# Antibody Fv variants against a Rhodoferax CGNR zinc finger protein

Target, a CGNR zinc finger domain-containing protein from Rhodoferax sp.: MPTLETAGDLGHLGHLQQFVNTWSIPNDTRVVTDVLPGLLGDSAAWNALFPFALGAQDSHAAMLRLRDDLRATIADPSCLQGTLNAWLQKAALGMAVKVQDGLPVLHTTNPRHSAQGAILVIAMEAIGRGDWVRLKCCADCQWCFFDSSKNRSKRWCGMSKGGPEGRACGTIAKVRSFRERQKGA

Starting Fv: VH: EVKLVESGGGLVQPGGSLRLSCATSGFTFSSYHMAWVRQPPGKALEWLAFIYTGEPVTTTDYSASVKGRFTISRDNSQSILYLQMNTLRAEDSATYYCARVKLLGLELDYWGQGTLVTVSA VL: QVLMTQTPLSLPVSLGDQASISCRSSQSVSLLDVLNYLEWYLQKPGQSPKLLIYKASNRDSGVPDRFSGSGSGTDFTLKISRVEAEDLGVYYCFQTYELPFTFGGGTKLEIK

Here is the predicted structure of the unmutated complex.
């Protein structure tokens, strides 16, 4: 797993971030790497990373599709509503009321106990807290990171180069944008 | 340019074995999931297997028609995909294609030319 | 397992005609009407298949605008607005929603 540069301990949102980053383009190699299938085939490795178990409904194809579709919604928020609502229906999540500090709150439940459902519960709770909008994919290496900046304006993960021949995220895109502004009015 | 080239097909008796190879070039083989698909003469395509990326554990999925008899494998250092076919039957006679799985999807975006396997007594 | 039924089995056309090919699945291969795990492939005579359409309606790179895919759930359609000679061959739909992944039986587009 590539080093997470800007995301601290995000609680359960960190598990969602780890899940979507099972597909990555490490800065030191620039070679697409996908570790999700290996995790799906090794329950000890899965359980070391995630606090929710794989169930019978969590096929390789379903989990790869969920990871890819979640990455698409993080990269392009305009498809969030359609994509997440489709997955929510498939996962058959529930709603429950709990009392928290004397106040009733709604929370999302996962009655099928699937890993798909658990990941979607995390997504729903992050949306409810307003944290989802800070989850972004790096414009350079596509690493999904938590943007803690004041204006939620960060576009790159800030990951440094991985060695003498590596490139820091953002450097090439900034040079490209400068050159386009120089050409255009 | 992306190229996939199958080899190893031929004539084999029922109960026999063959190993098919798919030599690849023009892309980073280790980044892509890969597939085998077959087509009996004059008939429809049939998906056989996926092999996913990942190390040290390599994950696979098989169709029911070949599970337990066929083994998909890969050699990332040589950029070669394999299909070991054991306990061959007449119904396994087909053209066998290797295919590349598209990144962030399960679509088969590039296919080889195919290699013919004929199983007959 | 998901059975994929294509109609017609053979579709004779004249060049320049519109063609329409149907694919029906025995169960939904979609999540709502949004995520459609359905693809279309073309196999020209003597060639290997080529990807045309993915996720029911997205053209693969280099596929001409005259190809369009539509549908959701159990019913999908591939349309060719003006058939050209290089469009002749056998069209297959393919679902990747549920293992085992399955192709349709094919539709042969041929000159009338």
């Amino acid at each position: 797993m590539p080093t997470l540069e800007t995301a601290g301990d995000l609680g359960h949102l960190g598990h969602l971030q780890q899940f979507v980053n099972t597909w990555s383009i490490p800065n030191d190699t620039r070679v697409v790497t996908d570790v999700l299938p290996g995790l799906l085939g090794d329950s000890a490795a899965w359980n070391a990373l995630f606090p929710f178990a794989l169930g019978a409904q969590d096929s390789h194809a379903a989990m790869l599709r969920l990871r890819d579709d979640l990455r698409a919604t993080i990269a392009d928020p305009s498809c969030l509503q359609g994509t997440l609502n489709a997955w929510l229906q498939k996962a058959a999540l529930g709603m429950a009321v709990k009392v928290q500090d004397g106040l009733p709150v709604l929370h999302t439940t996962n009655p099928r106990h699937s890993a798909q459902g658990a990941i979607l519960v995390i997504a729903m709770e992050a949306i409810g807290r307003g944290d989802w909008v800070r989850l972004k994919c790096c414009a350079d290496c596509q690493w999904c990171f938590f943007d803690s900046s004041k204006n939620r304006s960060k576009r790159w993960c800030g990951m440094s180069k991985g060695g003498p021949e590596g490139r820091a995220c953002g450097t090439i895109a900034k040079v490209r944008s400068f050159r386009e502004r120089q050409k255009g009015a | 340019e992306v190229k996939l080239v199958e080899s190893g097909g031929g004539l084999v008796q029922p109960g026999g074995s063959l190993r098919l190879s798919c030599a690849t070039s023009g892309f980073t083989f280790s980044s892509y999931h890969m597939a085998w698909v077959r087509q009996p003469p004059g008939k429809a395509l049939e998906w056989l297997a996926f092999i996913y990326t990942g190390e040290p554990v390599t994950t696979t999925d098989y169709s029911a028609s070949v599970k337990g008899r066929f083994t998909i494998s890969r050699d990332n250092s040589q950029s070669i995909l394999y299909l070991q076919m054991n306990t061959l039957r007449a119904e396994d006679s087909a053209t066998y294609y290797c295919a590349r799985v598209k990144l962030l999807g399960l679509e088969l975006d590039y296919w080889g030319q195919g290699t013919l396997v004929t199983v007959s007594a | 397992q998901v059975l994929m039924t294509q109609t017609p089995l053979s579709l004779p056309v004249s060049l320049g005609d519109q063609a329409s090919i149907s694919c029906r699945s025995s169960q939904s291969v979609s999540l709502l009407d949004v995520l459609n795990y359905l693809e279309w492939y073309l196999q020209k005579p003597g060639q290997s298949p080529k990807l045309l359409i993915y996720k029911a309606s997205n053209r693969d790179s280099g596929v001409p605008d005259r190809f369009s895919g539509s549908g959701s759930g159990t019913d999908f359609t591939l349309k060719i607005s003006r058939v050209e000679a290089e469009d002749l061959g056998v069209y297959y739909c393919f679902q990747t929603y549920e293992l085992p992944f399955t192709f349709g039986g094919g539709t042969k587009l041929e000159i009338k």

The site comprised target loop residues Trp23, Val32 and Asp34, Pro37, and helical stretches around His60–Asp69 and Gly82–Lys90. The heavy chain mainly covered the loops and His60, and the light chain Arg65, Asp69 and the later helix.

All structures and binding outcomes were computed, not measured. Numbering is sequential along each chain, and residues not marked heavy or light are the target's. The parent is the best design so far.

## 1. Light Y97L

The predicted affinity conferred by light Y97L exceeded the parent's. In CDR-L3, tyrosine had only grazed Lys90, and leucine grazed Arg65 instead, while light Leu35 lost Asp69. These contacts do not explain the gain, though a smaller side chain may have fitted more easily. The edit was kept.

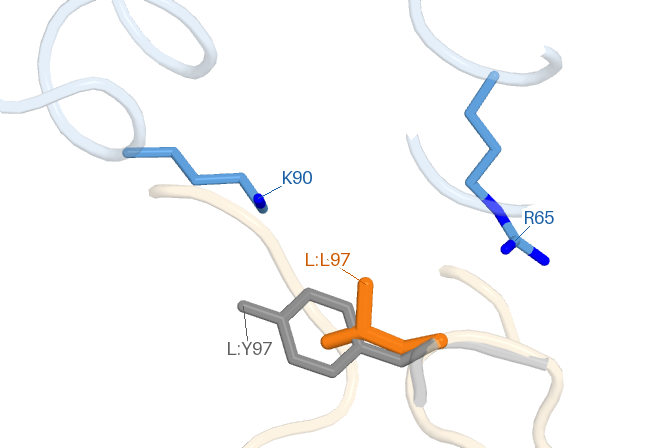
Light Y97L (old side chain gray, new orange) with target Arg65 and Lys90 (blue). Dashes in these pictures mark polar contacts in a single prediction; the description keeps to bonds found in a majority of the models.

## 2. Light L32G

Relative to the parent, light L32G was predicted to bind better. The CDR-L1 leucine had rested against Asn85, Ala86 and Gln89, whereas glycine merely brushed the last two. Since contact decreased, the benefit may have come from backbone freedom or relieved crowding. This variant became the parent.

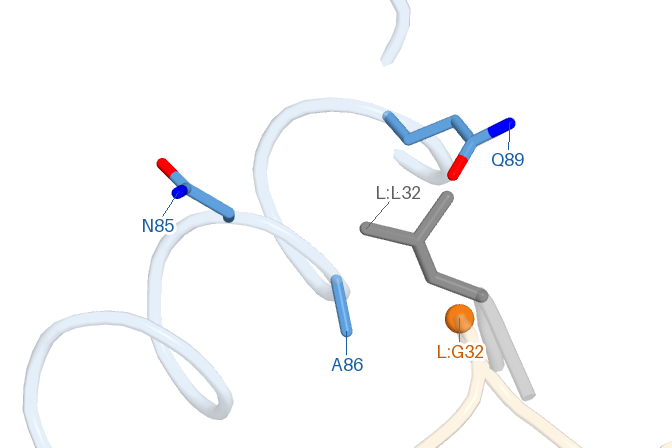
Light L32G with target Asn85, Ala86 and Gln89.

## 3. Light L35K

Against the target, the light L35K variant was predicted to perform worse than the parent. The CDR-L1 leucine had contacted Asp69, Thr83 and Ala86. Lysine formed a salt bridge with Asp69 but lost Ala86. The charge pair apparently did not repay the lost nonpolar packing and the cost of desolvation.

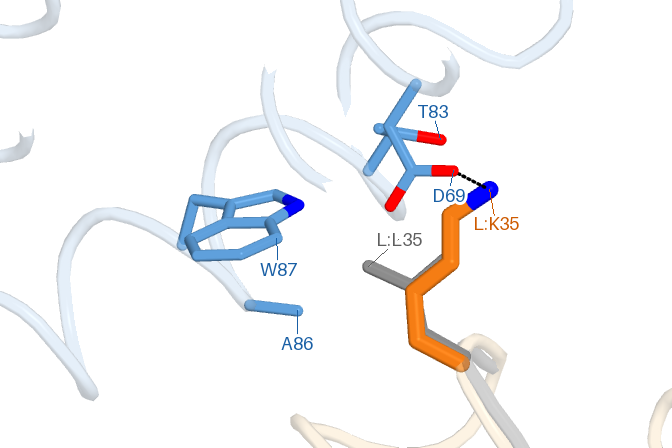
Light L35K with target Asp69, Thr83, Ala86 and Trp87.

## 4. Light L97W

Predicted binding after light L97W was greatly reduced. Tryptophan exchanged leucine's glancing contact with Arg65 for packing against Lys90, and heavy Asp61 lost its packing with His60. The bulky ring may have shifted the Fv on the site.

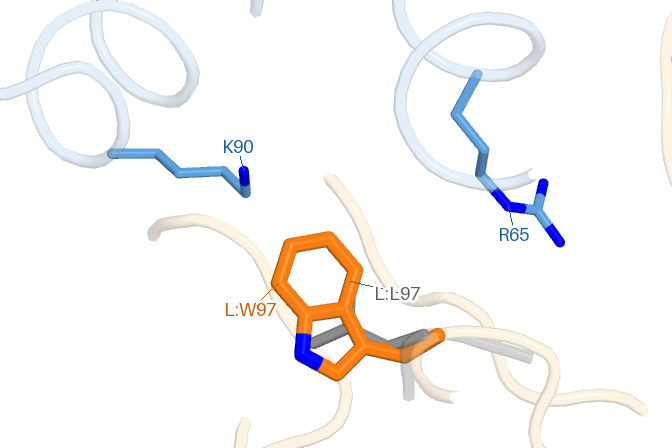
Light L97W with target Arg65 and Lys90.

## 5. Heavy L106F

The thing to know about heavy L106F is that it left the modelled interaction about as strong as before. This CDR-H3 position extended its reach from Ala61 to Leu64 and Arg65, and light Leu99 also met Ala61. The ring found room without evident benefit, so leucine stayed.

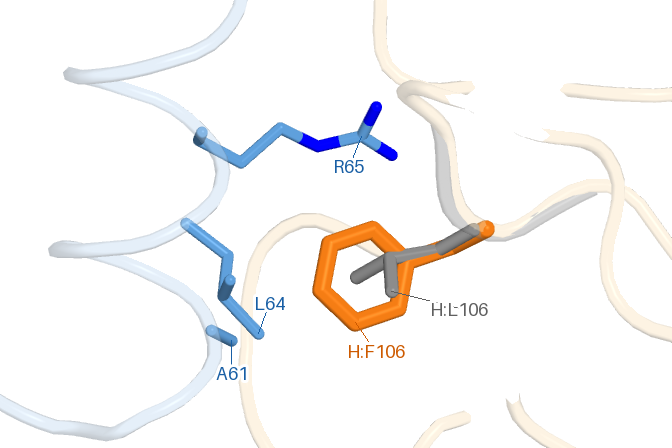
Heavy L106F with target Ala61, Leu64 and Arg65.

## 6. Heavy T58S/L103Y, light L99D

The binder bearing heavy T58S/L103Y and light L99D was predicted to engage the target more tightly than the parent. In CDR-H3, heavy Tyr103 kept leucine's contact with Val32 and added Trp23, a natural partner for an aromatic ring. Heavy 58 and light 99 made no steady contact before or after. Heavy His33 gained Pro37 and light Leu35 gained Trp87, while heavy Leu106 loosened from Ala61. No edit could be credited alone, and all three were carried forward.

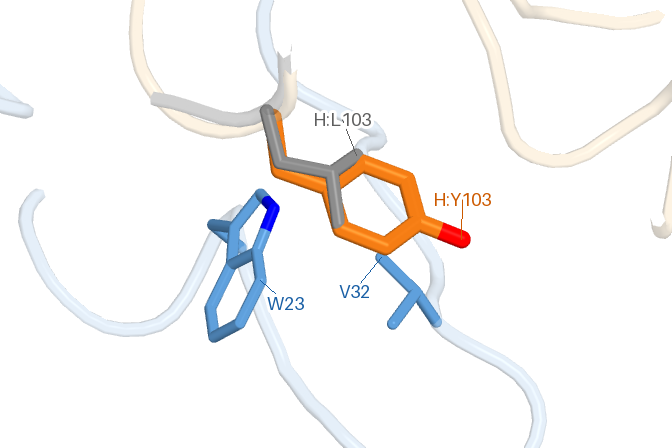
Heavy L103Y with target Trp23 and Val32.

## 7. Heavy L104I

The computed affinity conferred by heavy L104I trailed the parent's. The CDR-H3 leucine had lain against Trp23 and Asp68, but isoleucine kept only Asp68. Heavy His33 also lost Asp34, although heavy Thr59 gained Gly41. Branching nearer the backbone probably suited this spot poorly.

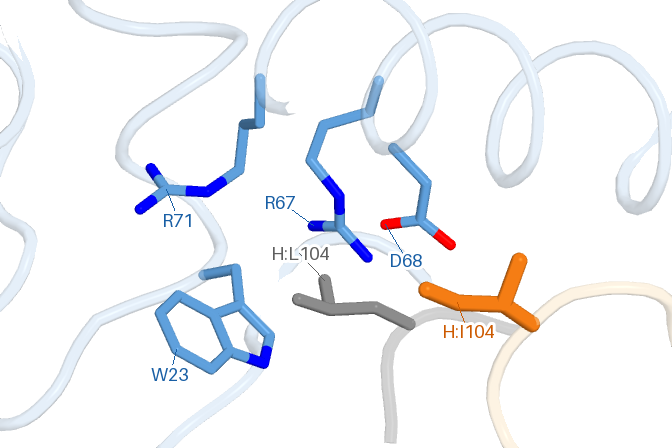
Heavy L104I with target Trp23, Arg67, Asp68 and Arg71.

## 8. Heavy T28R

Relative to the parent, heavy T28R was expected to bind about the same. In CDR-H1, arginine lay against Val31, which threonine had hardly reached, while light Leu35 lost Trp87. The added contact seemed too peripheral to matter, and the parent stood.

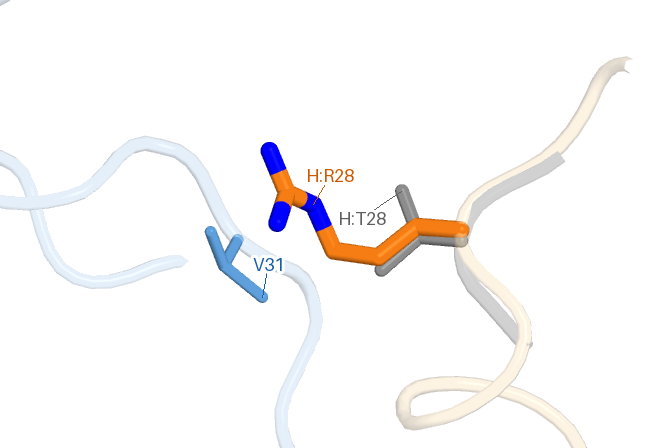
Heavy T28R with target Val31.

## 9. Heavy T59L

The heavy T59L variant performed on par with the parent in the predictions and was not kept. In CDR-H2, leucine preserved the packing against Pro37 and His60 but could not replace the hydroxyl's hydrogen bond to the Pro37 backbone. Heavy Tyr52 lost His60, and light Leu35 lost Trp87. Extra nonpolar surface may have compensated.

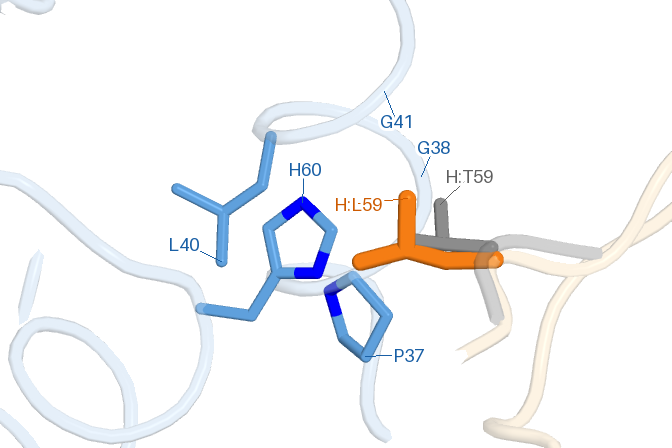
Heavy T59L with target Pro37, Gly38, Gly41 and His60.

## 10. Heavy G105P, light L31I/T96L

Modelled binding after heavy G105P and light L31I/T96L fell sharply. Proline, which has no amide hydrogen, lost the backbone hydrogen bond from CDR-H3 to Asp68. Light Ile31 added Ala86 to Trp87 and Lys90, and light Leu96 kept its backbone bond to Arg65. Heavy Ser31 and His33 lost their bonds to Val32 and Asp34. Proline was the likeliest cause, but was not tested alone.

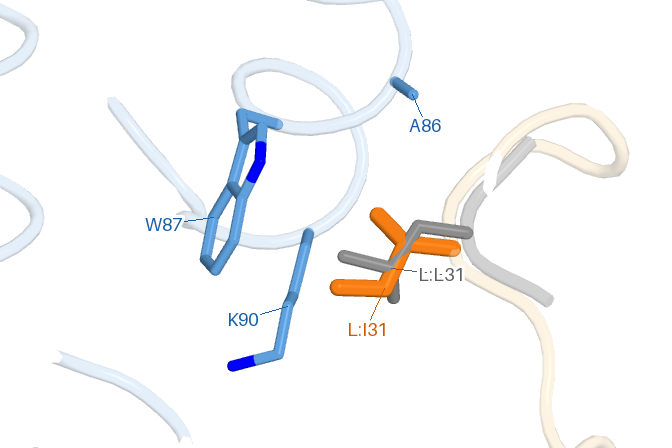
Light L31I with target Ala86, Trp87 and Lys90.

## 11. Light L31P/L35I/T96A

Light L31P/L35I/T96A greatly weakened the predicted interaction. Light Pro31 gave up Trp87 and Lys90, and light Ile35 retained Thr83 while losing Asp69, Ala86 and Trp87. Light Ala96 still bonded to Arg65 through its backbone. The loss of CDR-L1 packing offered an explanation, although the edits could not be separated.

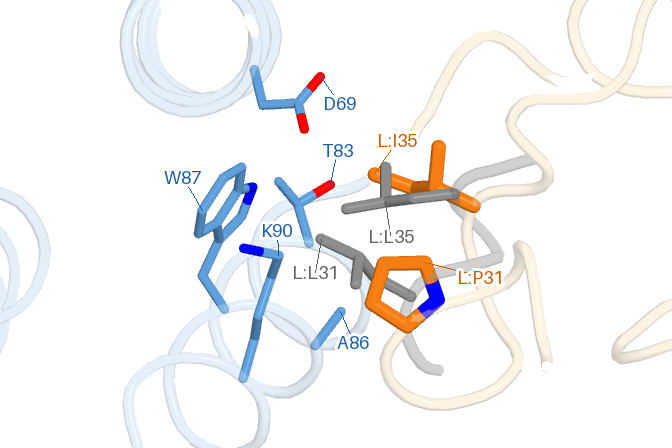
Light L35I/L31P with target Asp69, Thr83, Ala86, Trp87 and Lys90.

## 12. Heavy L104G

The binder bearing heavy L104G was predicted to engage the target far less tightly than the parent. Glycine lost Trp23 and scarcely reached Asp68. Heavy His33 let go of Asp34 and Pro37, though heavy Leu106 regained Ala61. Together with the isoleucine result, this suggested that leucine anchored the neighbouring contacts too.

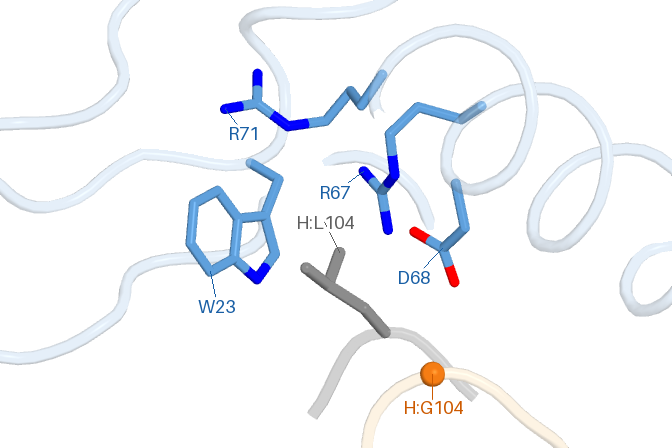
Heavy L104G with target Trp23, Arg67, Asp68 and Arg71.

## 13. Light T96E

The expected affinity conferred by light T96E roughly equalled the parent's, so threonine stayed. Both residues bonded to Arg65 through the CDR-L3 backbone. Glutamate formed no salt bridge despite its complementary charge, and light Leu35 lost Trp87.

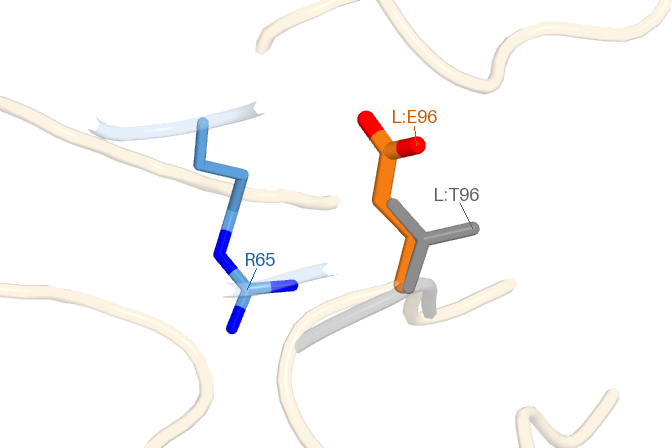
Light T96E with target Arg65.

## 14. Heavy Y103A/L106F, light G32D

Relative to the parent, heavy Y103A/L106F with light G32D was predicted to bind far worse. Heavy Ala103 lost Val32 and only skimmed Trp23. Heavy Phe106 again covered Ala61, Leu64 and Arg65, light Asp32 pressed against Ala86, and light Leu35 lost Asp69. Since heavy L106F had been neutral in an earlier parent, suspicion fell on the missing tyrosine, the new aspartate, or both.

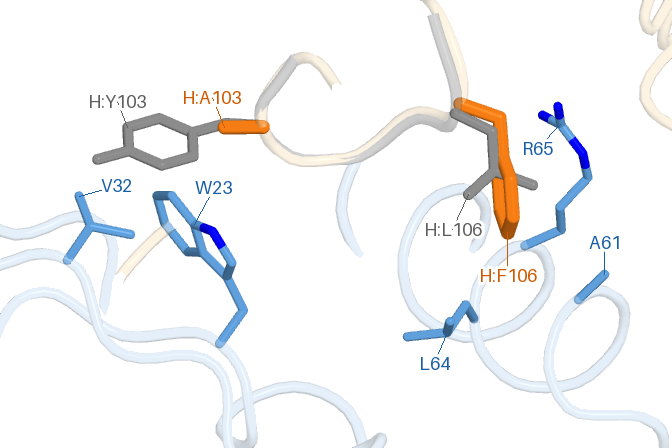
Heavy L106F/Y103A with target Trp23, Val32, Ala61, Leu64 and Arg65.

## 15. Light T96Y

The light T96Y variant was predicted to perform on par with the parent and was not adopted. Tyrosine kept the backbone bond to Arg65 and added packing against it. As with glutamate, the main chain appeared to supply what mattered.

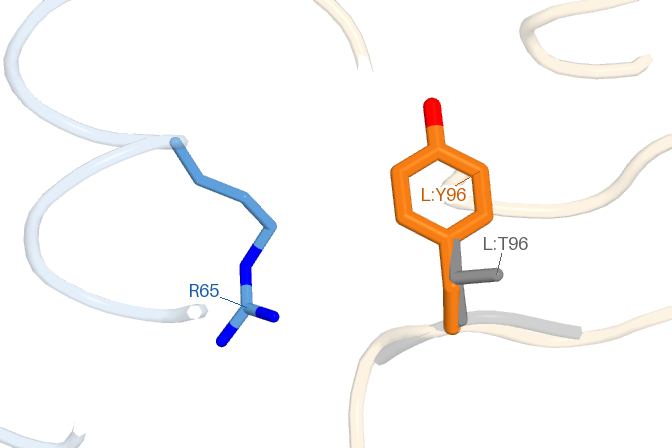
Light T96Y with target Arg65.

## 16. Heavy L104G, light N36S/L97F

Computed binding after heavy L104G and light N36S/L97F was much reduced. Heavy Gly104 lost Trp23 and Asp68, and the heavy-chain bonds to Val32 and Asp34 disappeared. Light Phe97 traded leucine's backbone bond to Arg65 for contact with Lys90, while light 36 made no steady contact either way. Heavy L104G alone had caused a large drop, so the light edits could not be judged.

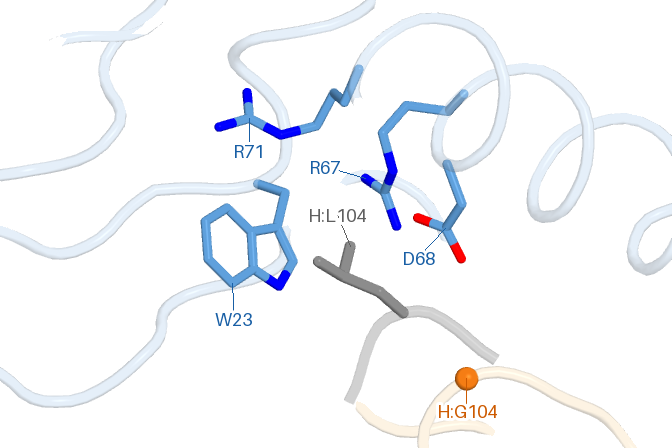
Heavy L104G with target Trp23, Arg67, Asp68 and Arg71.

## 17. Heavy Y52E

The thing to know about heavy Y52E is that it severely weakened the modelled interaction. The CDR-H2 tyrosine had spanned Pro37, His60 and Leu64. Glutamate gained a hydrogen bond to His60 but lost Leu64, and heavy Thr53 and Thr59 lost their bonds to the Asp34 and Pro37 backbones. A carboxylate was probably a poor match for this largely nonpolar patch.

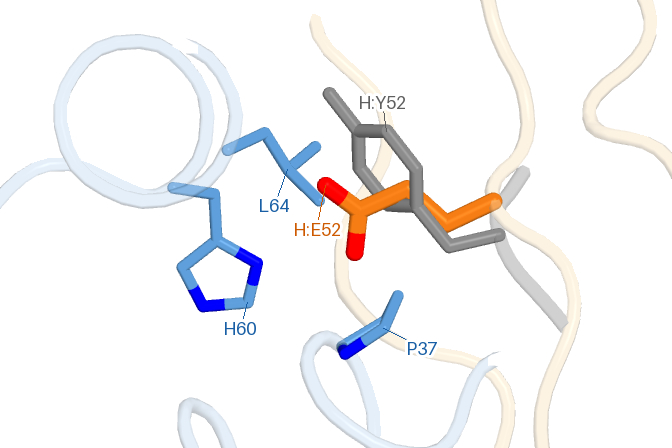
Heavy Y52E with target Pro37, His60 and Leu64.

## The best design and what the target wants

Variant 6 was best overall, combining heavy T58S/L103Y with light L32G/Y97L/L99D. Its interface was modelled confidently, and its predicted binding was far better than the starting Fv's.

Final Fv: VH: EVKLVESGGGLVQPGGSLRLSCATSGFTFSSYHMAWVRQPPGKALEWLAFIYTGEPVSTTDYSASVKGRFTISRDNSQSILYLQMNTLRAEDSATYYCARVKYLGLELDYWGQGTLVTVSA VL: QVLMTQTPLSLPVSLGDQASISCRSSQSVSLGDVLNYLEWYLQKPGQSPKLLIYKASNRDSGVPDRFSGSGSGTDFTLKISRVEAEDLGVYYCFQTLEDPFTFGGGTKLEIK

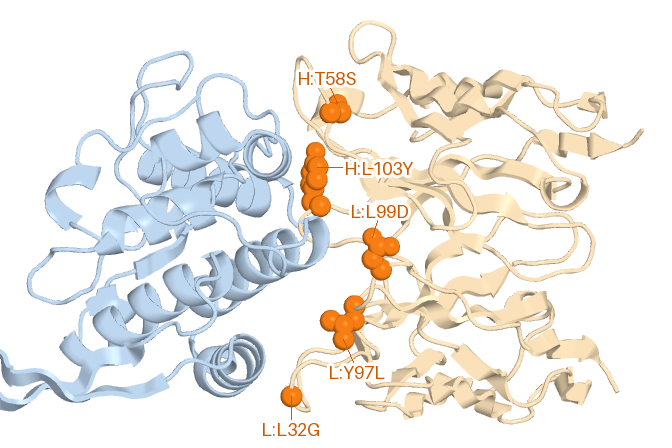
The final complex, with the target pale blue, the binder pale orange and the changed side chains as orange spheres.

The predictions favored an aromatic at heavy 52 over Pro37, His60 and Leu64, and leucine specifically at heavy 104 against Trp23 and Asp68. Less certainly, they favored heavy Tyr103 on Trp23 and Val32, heavy Gly105 bonding to Asp68, and aliphatic side chains at light 31 and 35 along Thr83–Lys90. Heavy Ser31 and His33 supplied hydrogen bonds to Val32 and Asp34 that often vanished in poorer variants.

Glycine was preferred to leucine at light 32, and leucine to large aromatics at light 97. Heavy 28, 59 and 106 and light 96 tolerated substitution without gain. The predictions argued against shortening or β-branching heavy 104 and against placing charge at heavy 52 or light 35, even where it made a new polar bond.